User: The target is a transcobalamin-like C-terminal domain-containing protein from Leptonema illini, possibly just one domain of it. The binder is a nanobody.

Target sequence: MQPIRIILTGLIALTLLQCGKEPSAPQTSGEVTVEITGKTLTGTIVSGATLLETMDKLKAAGQIQFEASGTGEMTMVDSLNGQKNEGAGDTKRNWLYAHNGKLSPLGIGQLKLNPGDRITWCFVLWQDRESCK

Starting nanobody: QVQLVESGGGLVQAGGSLRLSCAASGFTFSDGWIHWYRQAPGKEREWVAAIIVIIGFTHYADSVKGRFTISRDNAKNTVYLQMNSLKPEDTAVYYCNVYLGPHYGYYKTYWGQGTQVTVSA

Modelled complex:
């Protein structure tokens, strides 16, 4: 029975690297699900990581391509896996995403994630944005 | 031109309530993705809540869930932030914001001038 001591050794080393401020609680890590046009990917995060950070990791691992504009909290996706936003107007499809089944108005640099969260990317007409779940 | 005007701020005791208003013009209100942010002195701006006006979907920061409610009045082109159970840490200038994304031709964000909320202990 060898369950906890190996984990505690790793956590002890990480805890020592946090000198300079007494943490009130350890950060949690886990997985998030990112679905793009029916393809499901798994990202690994520490609780409170942004969607942008998660997508950057998936891109660095070669699992997605995306381009974004803006900075920090105002970062918005321009293209995903080679499909660019089509632009302005009611007949144009653009990238939107849902967070846990609910269309999100947040930039990808603004949304903070927790383990177990689900992101669904949708390429839709503006009139169809409610279908993004 | 896009314009957002906040009102309804003031001084209130802890445990009290305020309702902020954000009057919007210069864009089709029903297409608005409208946010509240706040900034306390010496701190970074913090996102508070958002509403997708057409469908009424609401989103909240964890720090305000269960205490704050964002809503809209389409006839008045106005978004509200009802703030209940106020705490001293809610003291900040509150800003209304709207994103206009690719459907409107480019990603732009527009800010109001802010309204002060002060919560005394």
């Amino acid at each position: 029975m060898q369950p906890i001591r190996i984990i505690l050794t790793g956590l002890i080393a990480l805890t020592l690297l946090q000198c300079g401020k007494e943490p009130s609680a350890p950060q949690t890590s886990g997985e998030v699900t990112v679905e793009i046009t029916g393809k499901t990917l798994t990202g690994t995060i520490v609780s409170g990581a942004t969607l942008l950070e998660t997508m950057d990791k998936l891109k660095a691992a070669g699992q997605i391509q995306f381009e974004a504009s803006g900075t920090g909290e105002m970062t918005m996706v321009d293209s995903l896996n080679g499909q660019k936003n089509e632009g302005a107007g009611d007949t144009k499809r653009n990238w939107l995403y849902a967070h846990n089944g609910k269309l999100s108005p947040l930039g990808i640099g603004q949304l903070k994630l927790n383990p177990g969260d689900r992101i669904t990317w949708c390429f839709v007409l503006w009139q169809d944005r409610e279908s993004c779940k | 031109q896009v314009q957002l005007v906040e009102s309804g701020g003031g001084l209130v005791q802890a445990g009290g309530s305020l309702r902020l208003s954000c009057a919007a013009s210069g864009f089709t209100f029903s297409d608005g993705w409208i946010h509240w942010y706040r900034q306390a002195p010496g701190k970074e701006r913090e996102w508070v809540a958002a509403i997708i006006v057409i469908i009424g979907f609401t989103h909240y920061a964890d720090s305000v869930k269960g205490r704050f409610t964002i809503s809209r009045d389409n006839a008045k082109n106005t978004v509200y932030l009802q703030m209940n159970s106020l705490k001293p840490e809610d003291t900040a200038v509150y800003y209304c914001n709207v994103y206009l994304g690719p459907h409107y031709g480019y990603y732009k964000t527009y800010w109001g001038q802010g309204t002060q909320v002060t919560v005394s202990a």

Where is the site?

Model: It includes target strand residues M76, D78 and N94, loop residues M74, N85, K102 to L106 and W126, and helical R129 and E130. Numbering is sequential along each chain, with no antibody scheme. All structures and effects here come from comparing computed models, not from measurements.

User: The starting design is our template until something beats it. Its W33 in CDR1 touches target L96, S104, P105 and W126. Its Y107 in CDR3 touches target M76 and hydrogen-bonds to N85 and the V77 backbone. What is the net effect of W33->F with Y107->I?

Model: A predicted net loss in binding. The variant has no reliable placement on the target, so neither substitution can be singled out.

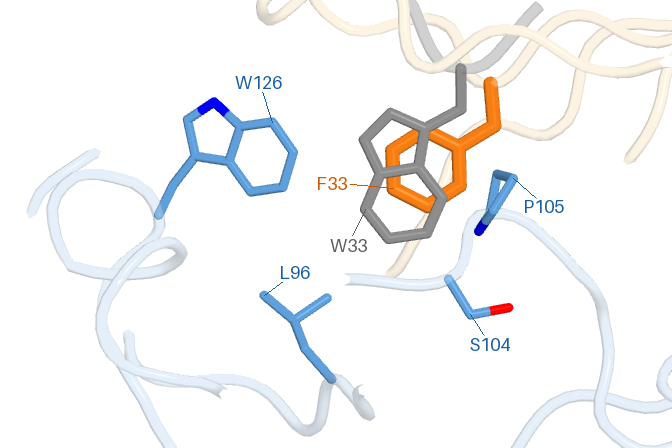
W33->F beside target L96, S104, P105 and W126, with the old side chain gray, the new one orange and target residues blue. In every panel, a dashed line is a polar contact in that particular model; a bond that most other predictions lack is treated as absent in the text.

User: Binder H59 in CDR2 rests against target K102 and P105. Would H59->W with Y107->M outcompete the template?

Model: No, it is predicted to lose badly, with no dependable pose. Tryptophan may crowd the target loop, and methionine lacks tyrosine's hydrogen-bonding hydroxyl.

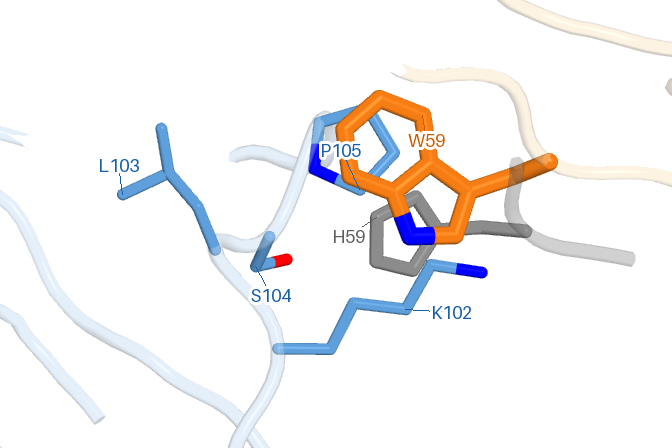
H59->W beside target K102 to P105.

User: Binder D31 hydrogen-bonds to target W126 and forms a salt bridge with R129, while binder I52 lies against target L103, S104 and P105. Is binding better or worse after D31->Y and I52->R?

Model: Far worse, by prediction. The new contacts are uncertain, but the pair removes a salt bridge and puts a charge on a largely nonpolar patch, both plausible costs.

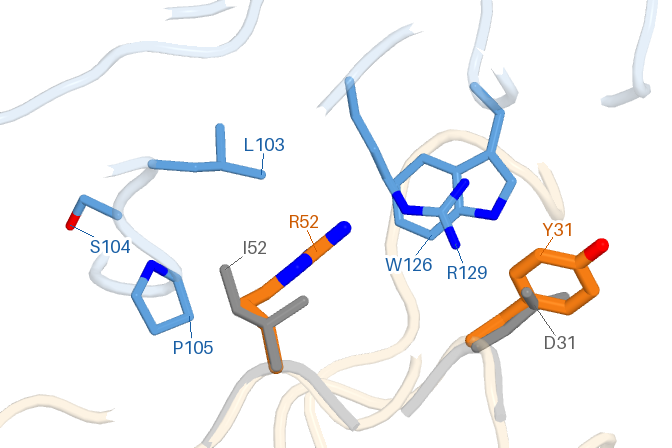
I52->R and D31->Y overlaid on the template's pose, near target L103, P105, W126 and R129.

User: In CDR3, P102 touches target N85 and N94, and H103 touches target G89, D90 and W126. Their backbones hydrogen-bond to target A88 and G89, respectively. Before I order P102->V with H103->I, does it hurt binding?

Model: Yes, predicted binding suffers greatly, and no clear pose emerges. Losing proline's rigid ring may disturb the loop shape that aligns those backbones.

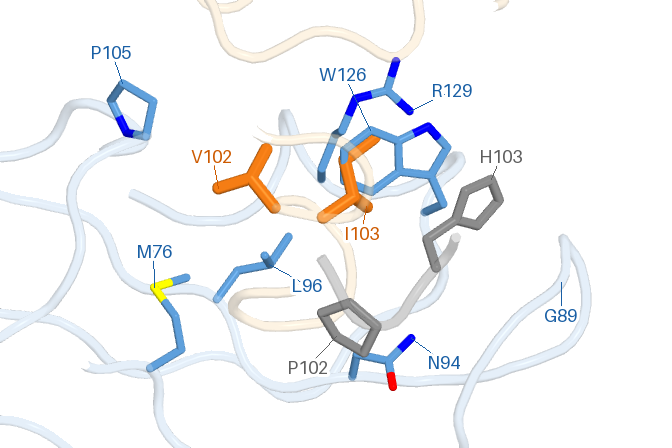
P102->V and H103->I overlaid on the template's pose, near target G89, N94 and W126.

User: Binder Y99 touches target M74 and hydrogen-bonds to the E73 backbone. Would Y99->K with H103->N bind less well than the template?

Model: Yes, much less well in the model, which cannot place it reliably. Charged lysine is probably a poorer partner for methionine than an aromatic ring is.

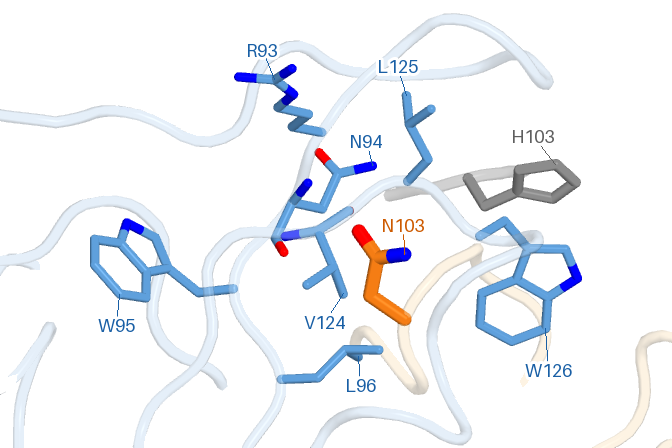
H103->N overlaid on the template's pose, near target N94, L96 and W126.

User: Binder I55 touches target E130, and binder H59 sits on target K102 and P105. Does binding rise after I55->R with H59->Q?

Model: No, it is expected to fall. Arginine could in principle pair with target E130, but no trustworthy pose supports that. Losing histidine's ring may weaken packing.

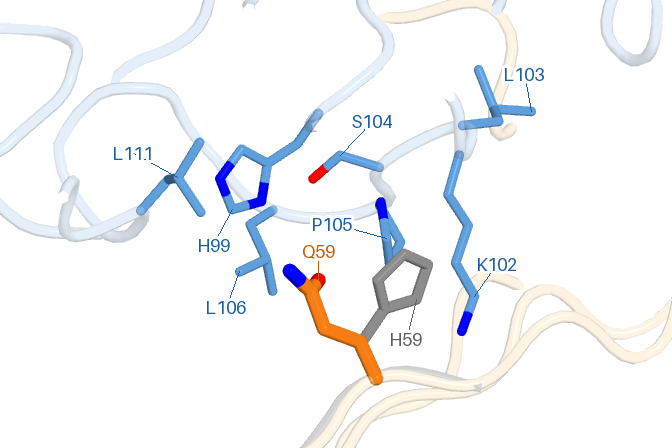
H59->Q overlaid on the template's pose, near target K102 to L106.

User: Binder Y99 and Y107 cover target M74 and M76. What is the net effect of Y99->Q with Y107->L?

Model: A large computed loss, with the placement unresolved. Aromatic rings pack well against methionine sulfur, so removing both probably leaves this patch poorly covered.

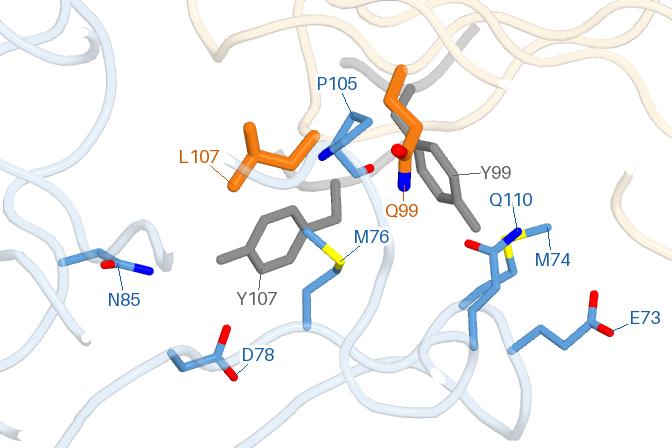
Y99->Q and Y107->L overlaid on the template's pose, near target E73, M74, M76 and N85.

User: Binder I55 leans on target E130, while Y106 in CDR3 has no consistent partner. Would I55->N with Y106->F outcompete the template?

Model: Yes, by a wide predicted margin, and it becomes the template. N55 only grazes target E130, but F106 settles against target M76, N85, G87 and N94. Binder I54 moves from target R129 to E130, binder P102 reaches target W126, and binder Y37 loses its hydrogen bond to target Q110. Shedding the hydroxyl may make the ring easier to bury, though this trial cannot separate the substitutions.

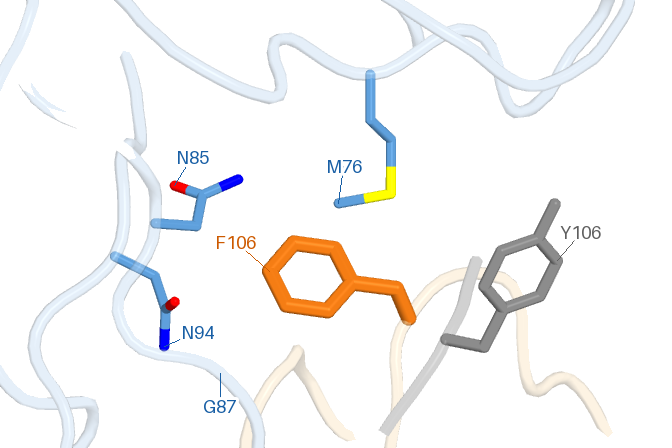
Y106->F beside target M76, N85, G87 and N94.

User: Binder I54 now touches target E130. Binder Y107 hydrogen-bonds to target S69 and D78 and lies against G70, M74 and M76. Better or worse after I54->L with Y107->P?

Model: Worse, the prediction suggests. L54 keeps its contact and N55 gains a hydrogen bond to target E130, but P107 merely brushes target S69, and binder F106 loses target N85 and G87. Proline probably cannot replace tyrosine's reach or hydrogen bonds.

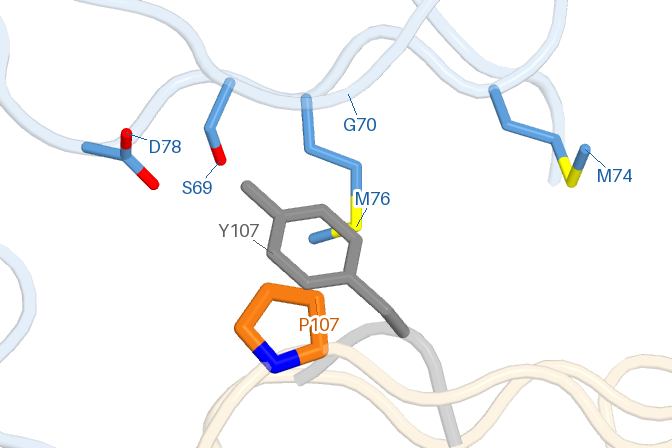
Y107->P beside target S69, G70, M74, M76 and D78.

User: Binder L100 only skims target W126. Does L100->S hurt when paired with Y107->P?

Model: Yes, modelled binding suffers greatly. S100 has no stable contact, P107 hardly reaches target M76, and the nanobody shifts, losing CDR2 contacts with target L103, K102 and E130. L100 may support CDR3's shape, though its effect is not isolated.

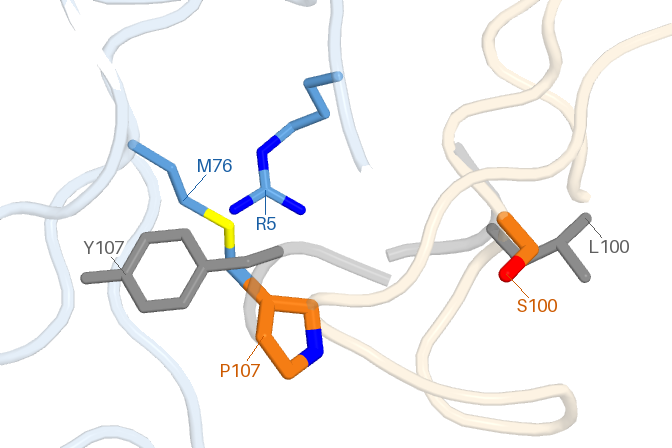
L100->S and Y107->P near target R5 and M76, with the template overlaid on the variant's pose.

User: Binder F57 rests on target K102. Would F57->S with L100->F bind less well than the template?

Model: Yes, far less well, by prediction. In a shifted pose, S57 hydrogen-bonds to target E73 and F100 grazes target P105, while binder P102 loses target W126. The bulkier residue at 100 may reposition CDR3, though serine could also contribute.

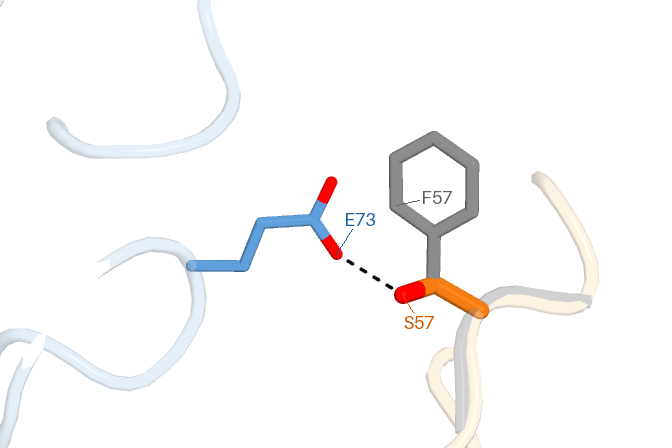
F57->S near target E73, with the template overlaid on the variant's pose.

User: Binder P102 touches target N94 and W126, and binder F106 covers target M76, N85, G87 and N94. Does binding rise after P102->L with F106->L?

Model: No, computed binding falls steeply, with no reliable pose. Leucine offers neither a constrained backbone nor a flat ring, so hydrophobicity alone seems insufficient.

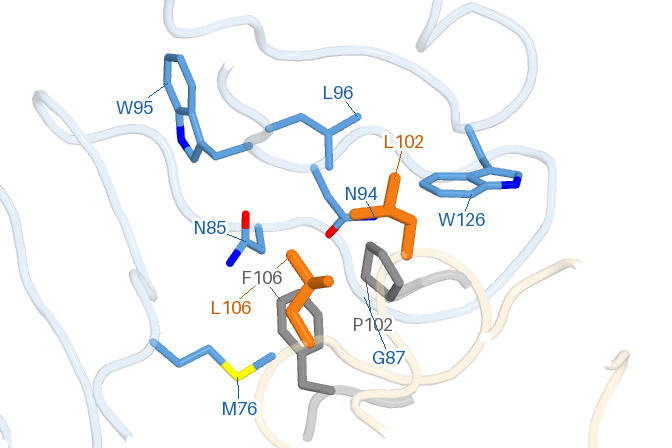
P102->L and F106->L beside target M76, N85, N94 and W126.

User: Binder I52 touches target L103 and P105, and binder H59 also meets that proline. What is the net effect of I52->D with H59->S?

Model: A large predicted loss, and the contacts cannot be trusted. Aspartate is costly to bury against nonpolar residues, and serine may be too short to reach.

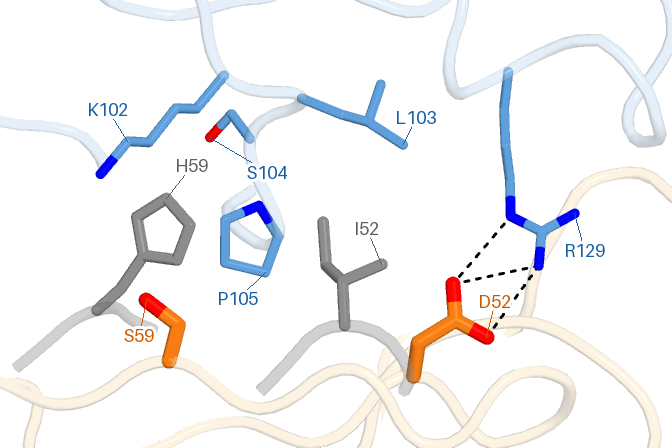
I52->D and H59->S beside target K102 to P105 and R129.

User: Binder Y99 now lies on target M74 and M76, and binder P102 on target N94 and W126. Would Y99->F with P102->H outcompete the template?

Model: No, it is expected to lose heavily, with no settled placement. Since phenylalanine keeps the aromatic ring, I suspect the lost proline, though tyrosine's hydroxyl could matter too.

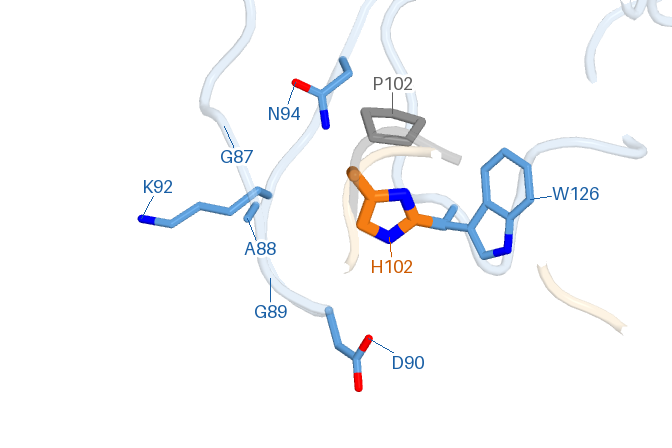
P102->H beside target G87 to D90, N94 and W126.

User: Binder H103 touches target W126 and pairs backbones with G89, while binder F106 sits by target M76, N85, G87 and N94. Better or worse after H103->T with F106->Y?

Model: Neither, predicted binding is similar, so the template stays. T103 hydrogen-bonds to target D90, and Y106 keeps target N85 and N94. Binder P102 takes over the backbone bond to target G89, and binder N55 bonds to target E130. These bonds may offset lost packing, or the hydroxyl at 106 may matter little, so the earlier gain cannot be assigned to F106 alone.

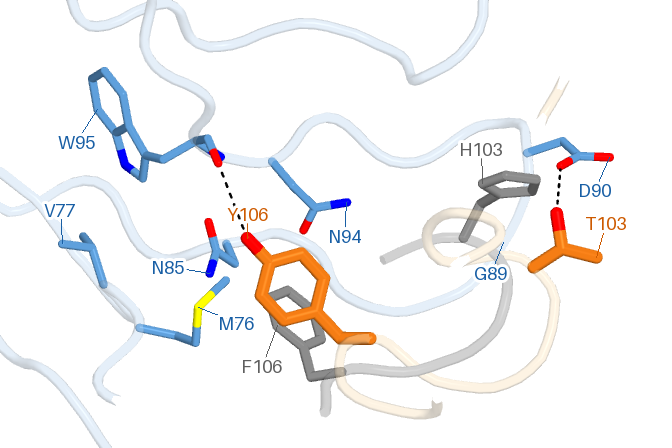
H103->T and F106->Y beside target M76, N85, G89, D90 and N94.

User: Binder W33 contacts target L96, L103, P105 and W126, and binder F57 contacts target K102. Before I order W33->H with F57->L, does it hurt?

Model: Yes, predicted binding suffers severely, leaving no convincing pose. Histidine may be too small and polar for this hydrophobic patch.

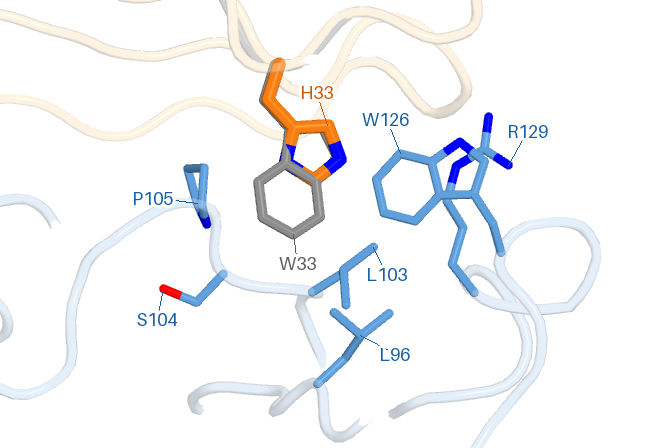
W33->H overlaid on the template's pose, near target L96, L103, P105 and W126.

User: Binder I52 meets target L103 and P105, while binder T109 just brushes target M74. Would I52->T with T109->D bind less well?

Model: Yes, much less well in the model, with its position uncertain. Both substitutions add polarity beside nonpolar target residues, a likely cost.

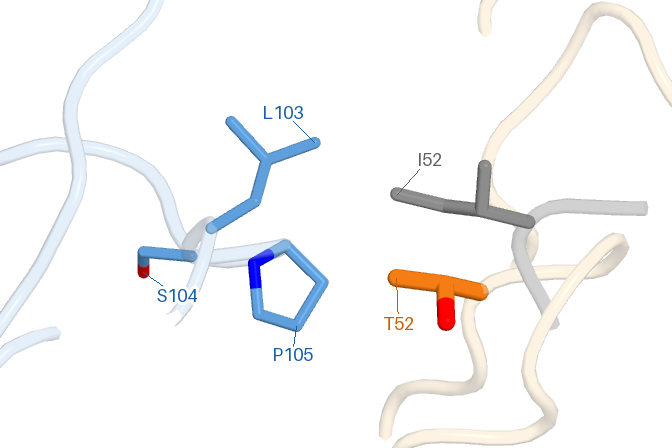
I52->T beside target L103, S104 and P105.

User: Binder W33 sits on target L96, L103, P105 and W126, and binder F57 on target K102. Does binding rise after W33->F with F57->D?

Model: Yes, predicted binding rises, and this becomes the template. F33 touches target L103, P105, W126 and R129, while D57 stays against target K102. Binder A50 now reaches target P105, and binder H35 hydrogen-bonds to that proline's backbone. The smaller ring may let the target loop sit closer, and aspartate may complement lysine's charge, though no salt bridge appears. W33->F lost when paired with Y107->I on the starting design, so its context matters.

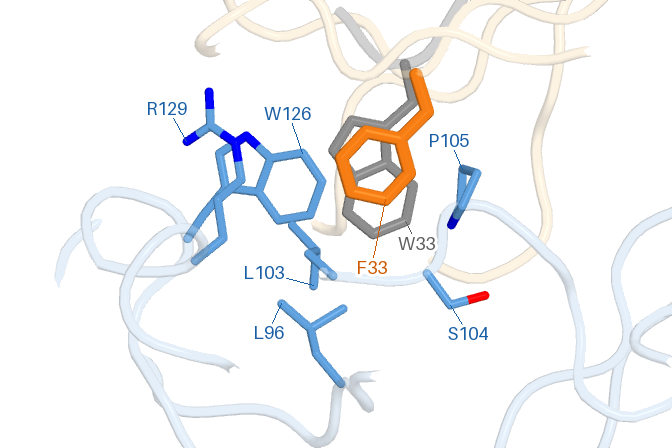
W33->F beside target L96, L103, P105, W126 and R129.

User: Which design is best overall?

Model: The one carrying W33->F, I55->N, F57->D and Y106->F. It is predicted to bind far better than the start, with a confidently modelled interface.

Final sequence: QVQLVESGGGLVQAGGSLRLSCAASGFTFSDGFIHWYRQAPGKEREWVAAIIVINGDTHYADSVKGRFTISRDNAKNTVYLQMNSLKPEDTAVYYCNVYLGPHYGFYKTYWGQGTQVTVSA

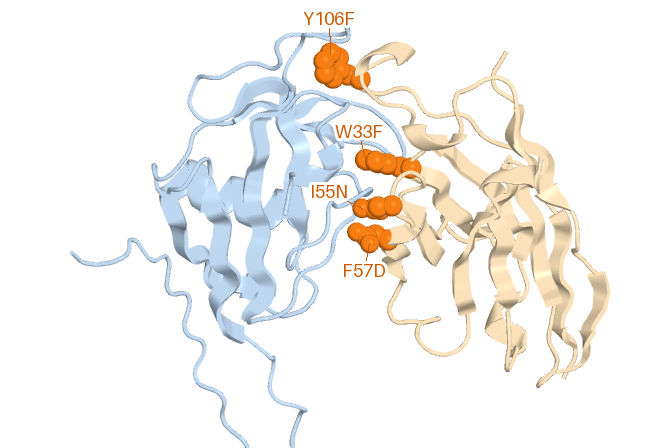
The whole final complex, with the target pale blue, the binder pale orange and side chains that differ from the start as orange spheres.

User: What does this target want from a binder?

Model: Substitutions came in pairs, so preferences at single positions are inferred. The predictions favor nonpolar cover for target L103, P105 and W126, supplied by binder F33 and I52, with binder H35 and H59 hydrogen-bonding to the target loop's backbone. In CDR3 they favor aromatic Y99 and Y107 over the target methionines, with Y107 also bonding to target D78, plus rigid P102 and phenylalanine or tyrosine at 106. Binder D31 and R45 supply charges opposite target R129 and E73, and binder positions 55, 57 and 103 can accept small polar side chains.

The predictions disfavor polar or charged residues at binder position 52, histidine at 33, and replacing binder H59, Y99, L100, P102 or Y107.